# Mutations in a minibinder against dynein light chain

The target was dynein light chain: MPPIDETKPAGSASPAPREKLEAQVKSADMTEDMQQEAVEVAQEAMAKFTLEKDIAQHIKRTFDERKGPTWHCIVGRNFGSFVTHETKHFIYFYLGHCAILLFKTQ

The starting binder was: MVQRYLVAIAEEAKGKFEQIGILKTYEEAEKLLIKEIEKRGYDISKAEKKEEDPNYVNQIVLQYTVENENGDKLNGYVISIEMPQ

In silico complex, binder last:
């Protein structure tokens, strides 16, 4: 499960703009630029879609188009704790109530 | 693109997402997932099971959640994915 109410944790000293959800990257094996792109595409998907499967499809297909196949994206509430990942090009992050897993296979 | 079924396991105590295999049918994937859960010392008869329509794509279509005697928690997944032909 993603942490509930991750958009603005209690005790934050700085109010953030309310137009975007804040991401918490939990584990990554990709460049910082690609991590930022994954978060931005996920923010876009969550603004357009409410169903987890539609959010996942948008992210996956966007990355397939931009970075080449084959990317896989799963959106859910909790995938357990992740420290390392065996595949290349991997990110696991929370965005609002969603846990988002995005990774590439050959 | 064709639909395939990724079998994956996440054990919370080990802190990793383990990809087991990619199979052509939901039935083959479920069978492999159950086998791999039991191989790791978890009792499938005690698992919480959640299912979705296996024709959905880019979605978890089967999830088992189970604890062992030590309180370690495992999540097992069948994930419907799109692969090149």
């Amino acid at each position: 499960m993603p942490p509930i109410d991750e958009t603005k944790p209690a005790g934050s000293a700085s109010p953030a703009p309310r137009e975007k959800l804040e991401a918490q990257v939990k584990s990554a094996d990709m460049t910082e630029d690609m991590q930022q792109e994954a978060v931005e595409v996920a923010q876009e998907a969550m603004a357009k879609f409410t169903l987890e499967k539609d959010i996942a499809q948008h992210i996956k297909r966007t990355f397939d188009e931009r970075k080449g196949p084959t990317w896989h994206c799963i959106v859910g509430r909790n995938f357990g704790s992740f420290v390392t990942h065996e595949t290349k090009h991997f990110i696991y992050f929370y965005l609002g109530h969603c846990a988002i897993l995005l990774f590439k296979t050959q | 693109m064709v639909q395939r079924y990724l079998v994956a396991i996440a054990e919370e105590a080990k802190g990793k997402f383990e990809q087991i295999g990619i199979l052509k049918t939901y039935e083959e994937a479920e069978k492999l997932l159950i086998k791999e859960i039991e191989k790791r010392g978890y009792d499938i008869s005690k698992a919480e099971k959640k299912e979705e329509d296996p024709n959905y794509v880019n979605q978890i279509v089967l999830q088992y959640t189970v604890e062992n005697e030590n309180g370690d928690k495992l999540n097992g997944y069948v994930i419907s994915i799109e692969m090149p032909q």

Every structure and binding outcome here came from computation, and none was measured.

Round 1. The binder received p.Gln59Tyr and p.Ile60Leu in strand 4, where Gln59 had grazed target Lys53 and Ile60 had rested against target Ile74 and Phe79. The predicted outcome, relative to the start, was a gain, and this became the working design. Tyr59 hydrogen-bonded to target Glu52 and lay against Lys53, while Leu60 kept only Phe79. The tyrosine's reach may have helped, though neither mutation was tested alone.

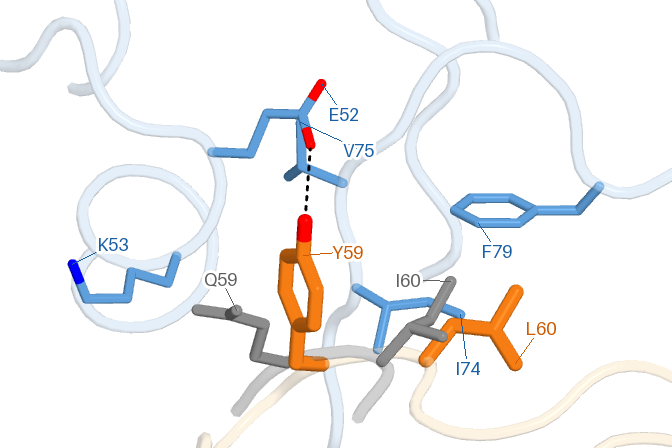
Mutations p.Gln59Tyr and p.Ile60Leu, with old side chains gray, new ones orange, and target Glu52, Lys53, Ile74 and Phe79 blue. In every panel, a dashed line is a polar contact in that particular model; the discussion ignores those that don't recur across predictions.

Round 2. Next came p.Ala10Arg in strand 1 and p.Gly15Ser in a loop. Ala10 had contacted target Phe82, and Gly15 had skimmed Phe82, Val83 and Thr84. Against the working design, predicted binding was worse. Arg10 added a hydrogen bond to target Ser81's backbone, and Ser15 met target Val83 and paired backbones with Thr84. These added contacts did not explain the loss.

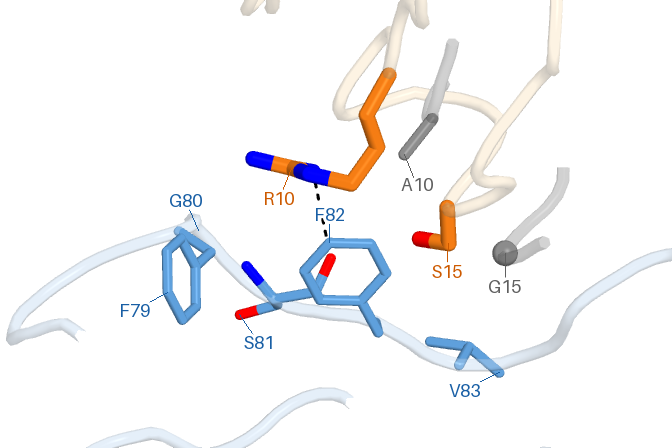
Mutations p.Ala10Arg and p.Gly15Ser beside target Ser81, Phe82 and Val83.

Round 3. In strand 5, p.Ile81His replaced a residue lying against target His72. The variant was predicted to bind far worse. No reliable complex emerged, suggesting that a polar ring suited this spot less than an aliphatic side chain.

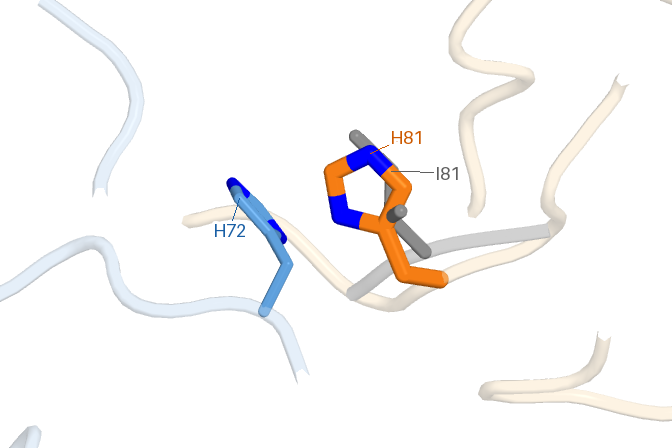
Mutation p.Ile81His, laid onto the earlier design's pose, beside target His72.

Round 4. In strand 4, p.Tyr59Lys replaced the ring that had engaged target Glu52 and Lys53. The computed outcome was a large loss. Lys59 only brushed target Ile74, and binder Glu82 lost its backbone hydrogen bond with target Lys60. Removing the ring probably cost packing, and a positive charge near Lys53 may have added repulsion.

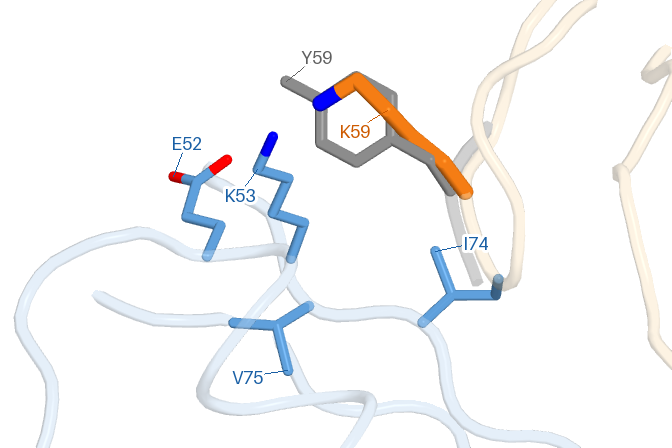
Mutation p.Tyr59Lys with target Glu52, Lys53 and Ile74.

Round 5. Mutations p.Gln63Tyr in strand 4 and p.Ile81Tyr in strand 5 came together. Gln63 had grazed target Phe79, and Ile81 had leaned on target His72. Compared with the working design, modelled binding was far worse. The binder could not be placed with confidence. A ring at 81 was again suspect, although Tyr63 could have contributed.

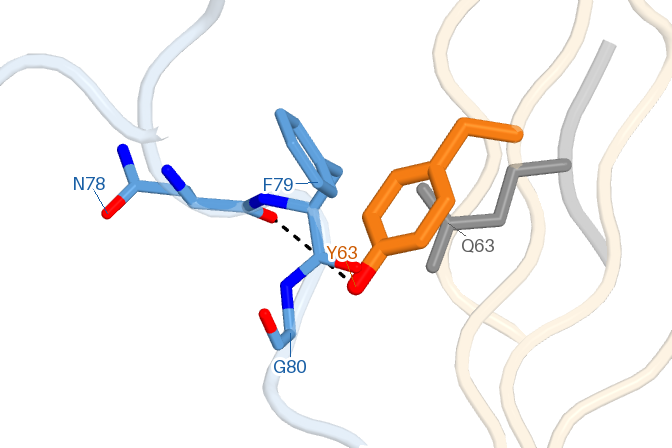
Mutation p.Gln63Tyr near target Asn78, Phe79 and Gly80.

Round 6. In strand 5, p.Ile79Thr altered a hydrophobic contact with target Ile74. This variant was expected to bind much more weakly. It had no dependable pose, perhaps because the smaller, polar threonine covered that greasy side chain poorly.

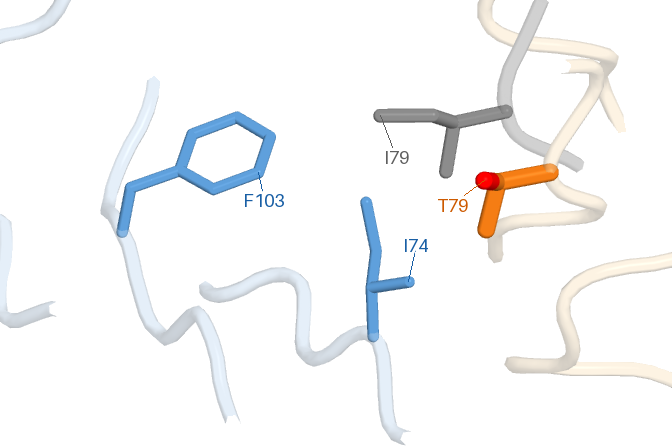
Mutation p.Ile79Thr with target Ile74 and Phe103.

Round 7. In strand 1, p.Leu6Phe enlarged a residue resting on target Phe103. The predicted result was a large loss. No trustworthy arrangement was found; the rigid ring may have been too bulky for the space leucine filled.

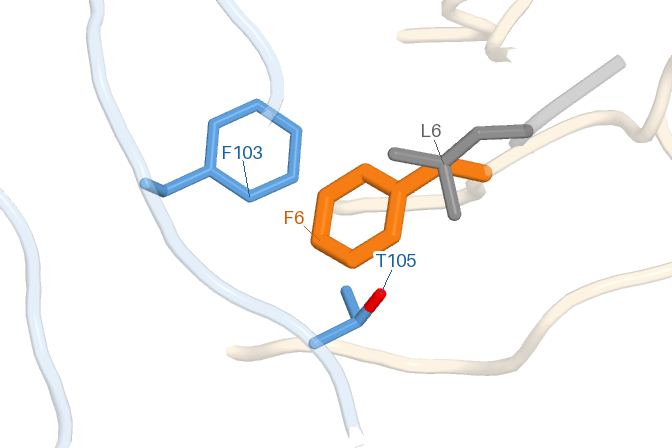
Mutation p.Leu6Phe beside target Phe103 and Thr105.

Round 8. Two loop mutations followed, p.Lys16Arg and p.Val57Phe. Lys16 had shared a backbone hydrogen bond with target Val83, and Val57 had skimmed target Lys53. Set against the working design, computed binding was worse. Arg16 formed a salt bridge with target Glu86, Phe57 found no steady partner, and binder Glu82 lost its backbone bond with target Lys60. That loss may have outweighed the bridge.

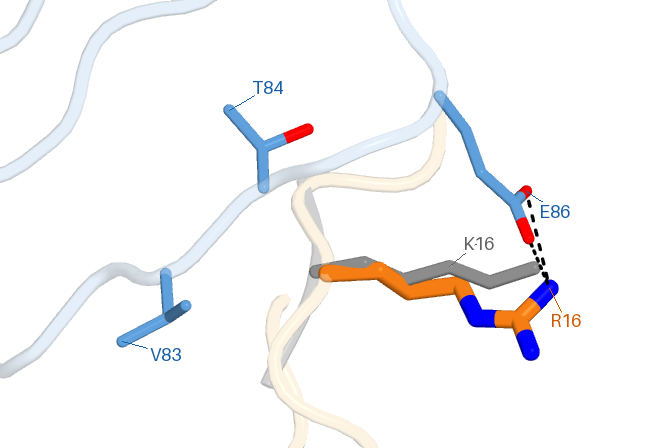
Mutation p.Lys16Arg with target Val83, Thr84 and Glu86.

Round 9. This round combined p.Phe17His in a loop with p.Asn58Tyr in strand 4. Phe17 had nestled among target Phe82, Phe90, Leu101 and Phe103, while Asn58 had lightly touched target Ala56, Gln57, Lys60, Cys73 and Ile74. The variant was predicted to bind far worse. Its placement was uncertain. Histidine plausibly suited the hydrophobic cluster poorly, but Tyr58 might also have crowded its neighbors.

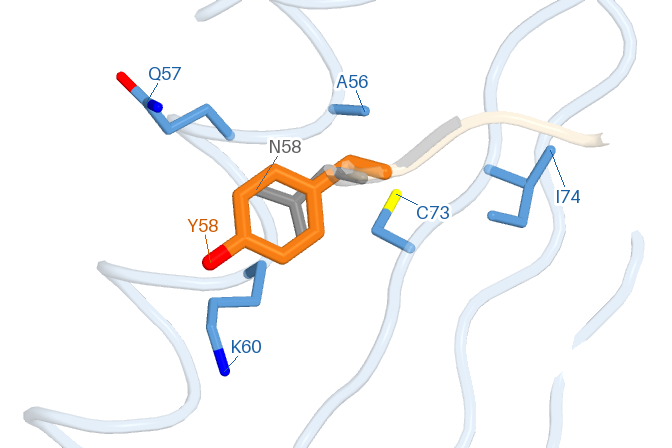
Mutation p.Asn58Tyr among target Ala56, Gln57, Lys60, Cys73 and Ile74.

Round 10. Mutations p.Phe17Ile and p.Glu82Ala changed that same loop phenylalanine and a strand 5 glutamate, which had held target Lys60 and formed a salt bridge with Arg61. The modelled outcome was a heavy loss. No convincing complex remained. Poorer filling of the cluster, the missing charge, or both could have been responsible.

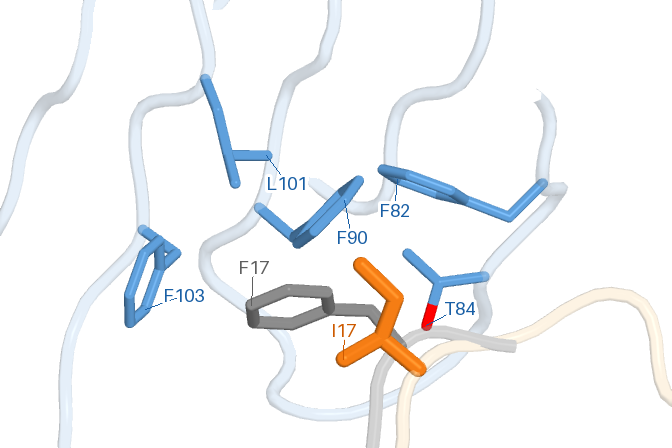
Mutation p.Phe17Ile, laid onto the earlier design's pose, among target Phe82, Phe90, Leu101 and Phe103.

Round 11. At the binder's N-terminus, p.Met1Trp replaced a residue that had grazed target Lys60 and Asp64. Against the working design, predicted binding was better, and the mutation was carried forward. Trp1 merely brushed target Arg61, so the contacts left the gain unexplained.

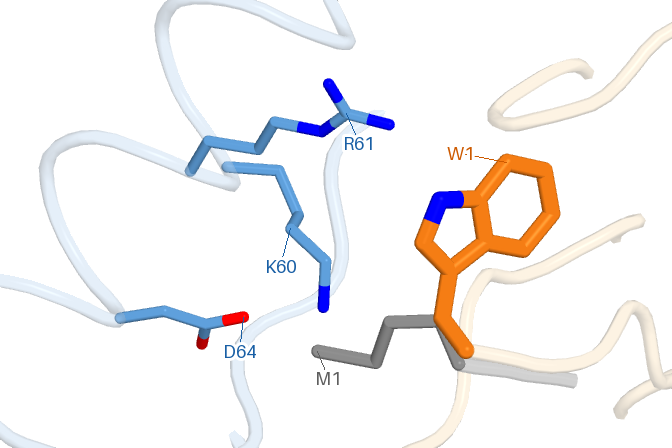
Mutation p.Met1Trp near target Lys60, Arg61 and Asp64.

Round 12. In strand 5, p.Glu82Lys reversed the charge facing target Lys60 and Arg61. The variant was expected to bind far worse. It yielded no reliable pose, most likely because a salt bridge had given way to repulsion between positive side chains.

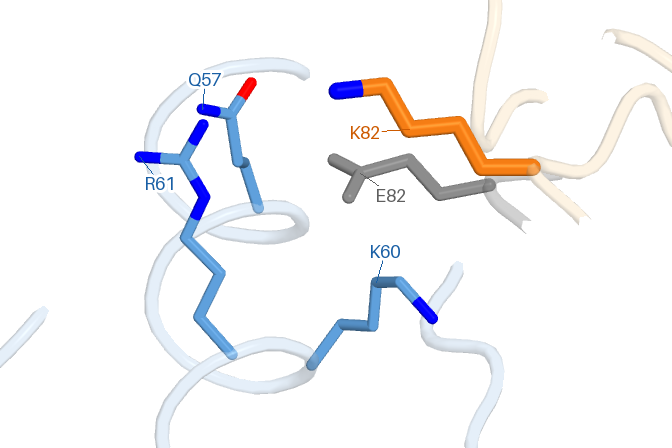
Mutation p.Glu82Lys with target Gln57, Lys60 and Arg61.

Round 13. Here p.Gln19Met in strand 2 accompanied p.Tyr59Ala in strand 4. Gln19 had contacted target Phe103 and hydrogen-bonded to Lys104's backbone; Tyr59 had engaged target Glu52 and Lys53. The computed result was a large loss. Met19 lay against target Phe103 and Thr105, while Ala59 scarcely reached target Ile74. As in round 4, losing the tyrosine seemed the likely cause, though it was not isolated here.

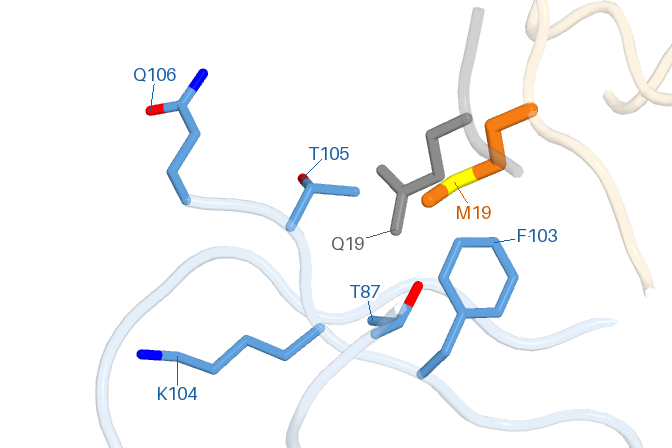
Mutation p.Gln19Met beside target Phe103, Lys104 and Thr105.

Round 14. In strand 4, p.Asn58Met lengthened a residue that by now sat against target Ala56. Relative to the working design, modelled binding was far worse. Met58 leaned on target Gln57 and Lys60 instead. Binder Tyr59 lost its hold on target Glu52 and Lys53, and binder Glu82 its backbone bond with Lys60, suggesting that the longer chain disturbed the fit along the target's helix.

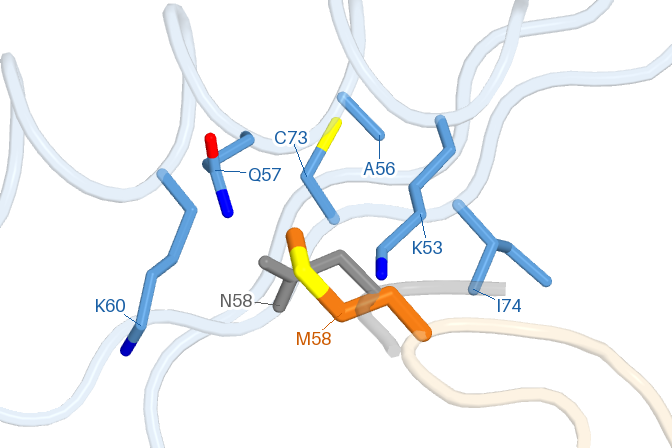
Mutation p.Asn58Met with target Lys53, Ala56, Gln57 and Lys60.

Round 15. Strand 5 received p.Asn75Gln and p.Met83Leu. Asn75 had skimmed target Phe79 and Gly80, and Met83 had rested on target Thr70. The variant was predicted to bind much more weakly. Gln75 settled against Gly80, but Leu83 only grazed target Thr70 and His72. Branched leucine may have lacked methionine's reach, though either mutation could have mattered.

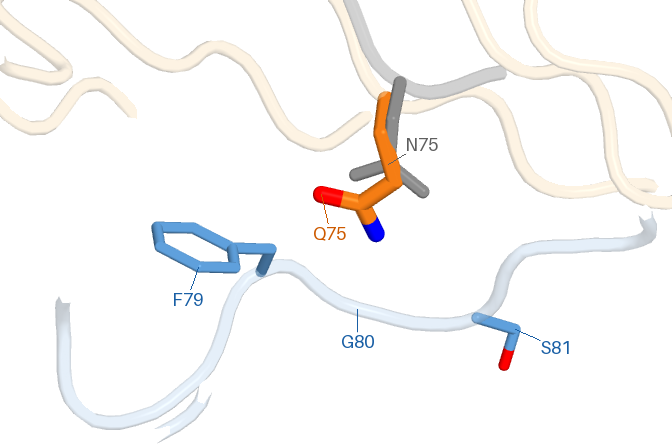
Mutation p.Asn75Gln near target Phe79, Gly80 and Ser81.

Round 16. Mutations p.Asn58Ile in strand 4 and p.Tyr77Met in strand 5 were paired. Asn58 had touched target Ala56, while Tyr77 had lain against target Phe79 and hydrogen-bonded to its backbone. The predicted outcome was a steep loss. The binder found no credible position. Methionine could not replace the hydroxyl's bond, and branching at 58 may also have fitted badly.

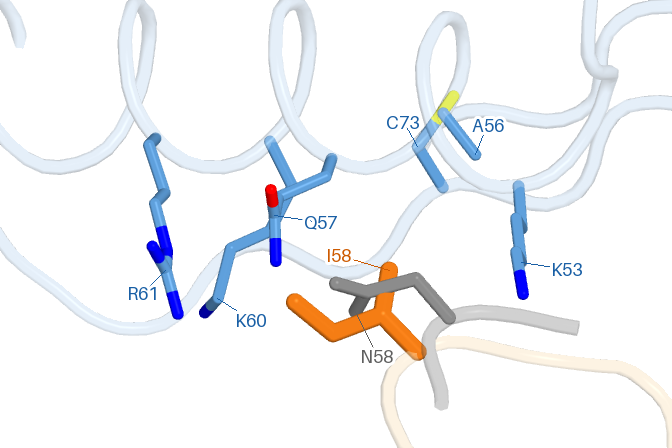
Mutation p.Asn58Ile with target Ala56, Gln57 and Lys60.

Round 17. Mutation p.Gln19Ile in strand 2 came with p.Ile81Val in strand 5. Gln19 had engaged target Phe103 and the Lys104 backbone, and Ile81 had contacted target His72. Against the working design, computed binding was better, and both were kept. Ile19 rested on target Thr87 and Phe103, and Val81 retained His72. Binder Leu6, Glu18 and Asn58 gained contacts with target His72, Glu86 and Gln57, respectively. Together, the mutations perhaps allowed a closer fit.

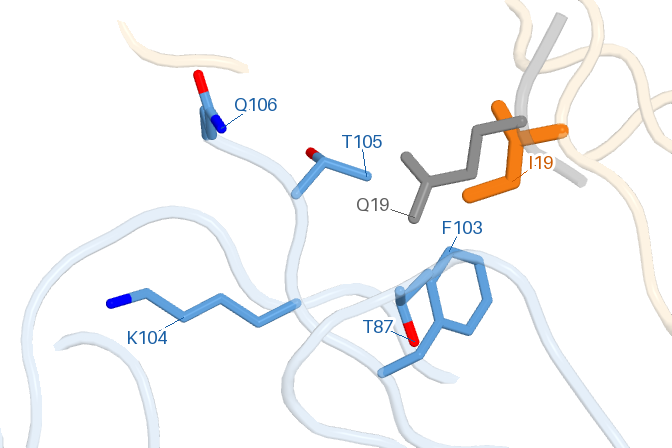
Mutation p.Gln19Ile beside target Thr87, Phe103 and Lys104.

The best design carried p.Met1Trp, p.Gln19Ile, p.Gln59Tyr, p.Ile60Leu and p.Ile81Val. Its interface was confidently modelled, and it was predicted to bind far better than the start. Its sequence was: WVQRYLVAIAEEAKGKFEIIGILKTYEEAEKLLIKEIEKRGYDISKAEKKEEDPNYVNYLVLQYTVENENGDKLNGYVISVEMPQ

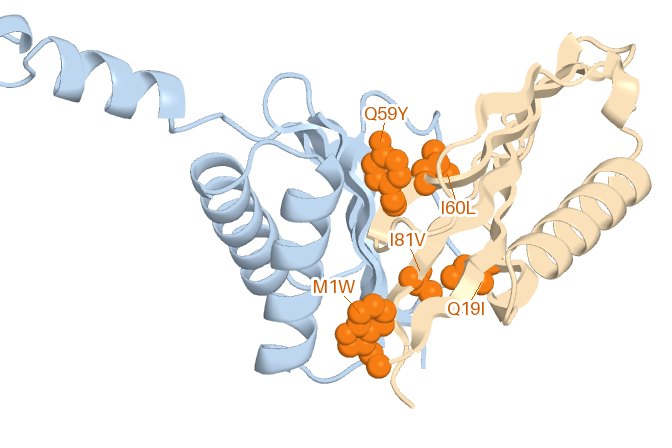
The final complex, with the target pale blue, the binder pale orange, and side chains differing from the start as orange spheres.

The predictions favored a closely fitted hydrophobic face. Binder Phe17 occupied the target's Phe82, Phe90, Leu101 and Phe103 cluster. Aliphatic side chains at binder positions 6, 19, 79 and 81 covered target Phe103, Ile74 and His72, and binder Met83 reached target Thr70.

Along the target's helix, they favored a binder with compact Asn58, aromatic Tyr59 against target Lys53, and acidic Glu82 facing target Lys60 and Arg61. Tyr59's hydrogen bond did not appear in the final complex, so its ring may have mattered more. Binder Gly15, Phe17 and Tyr77 supplied hydrogen bonds to the target's backbone, and Trp1 was preferred for unclear reasons.

The clearest things to avoid, by these predictions, were positive charge at binder positions 59 or 82, polar replacements at 79 or 81, and extra bulk at 6 or 58.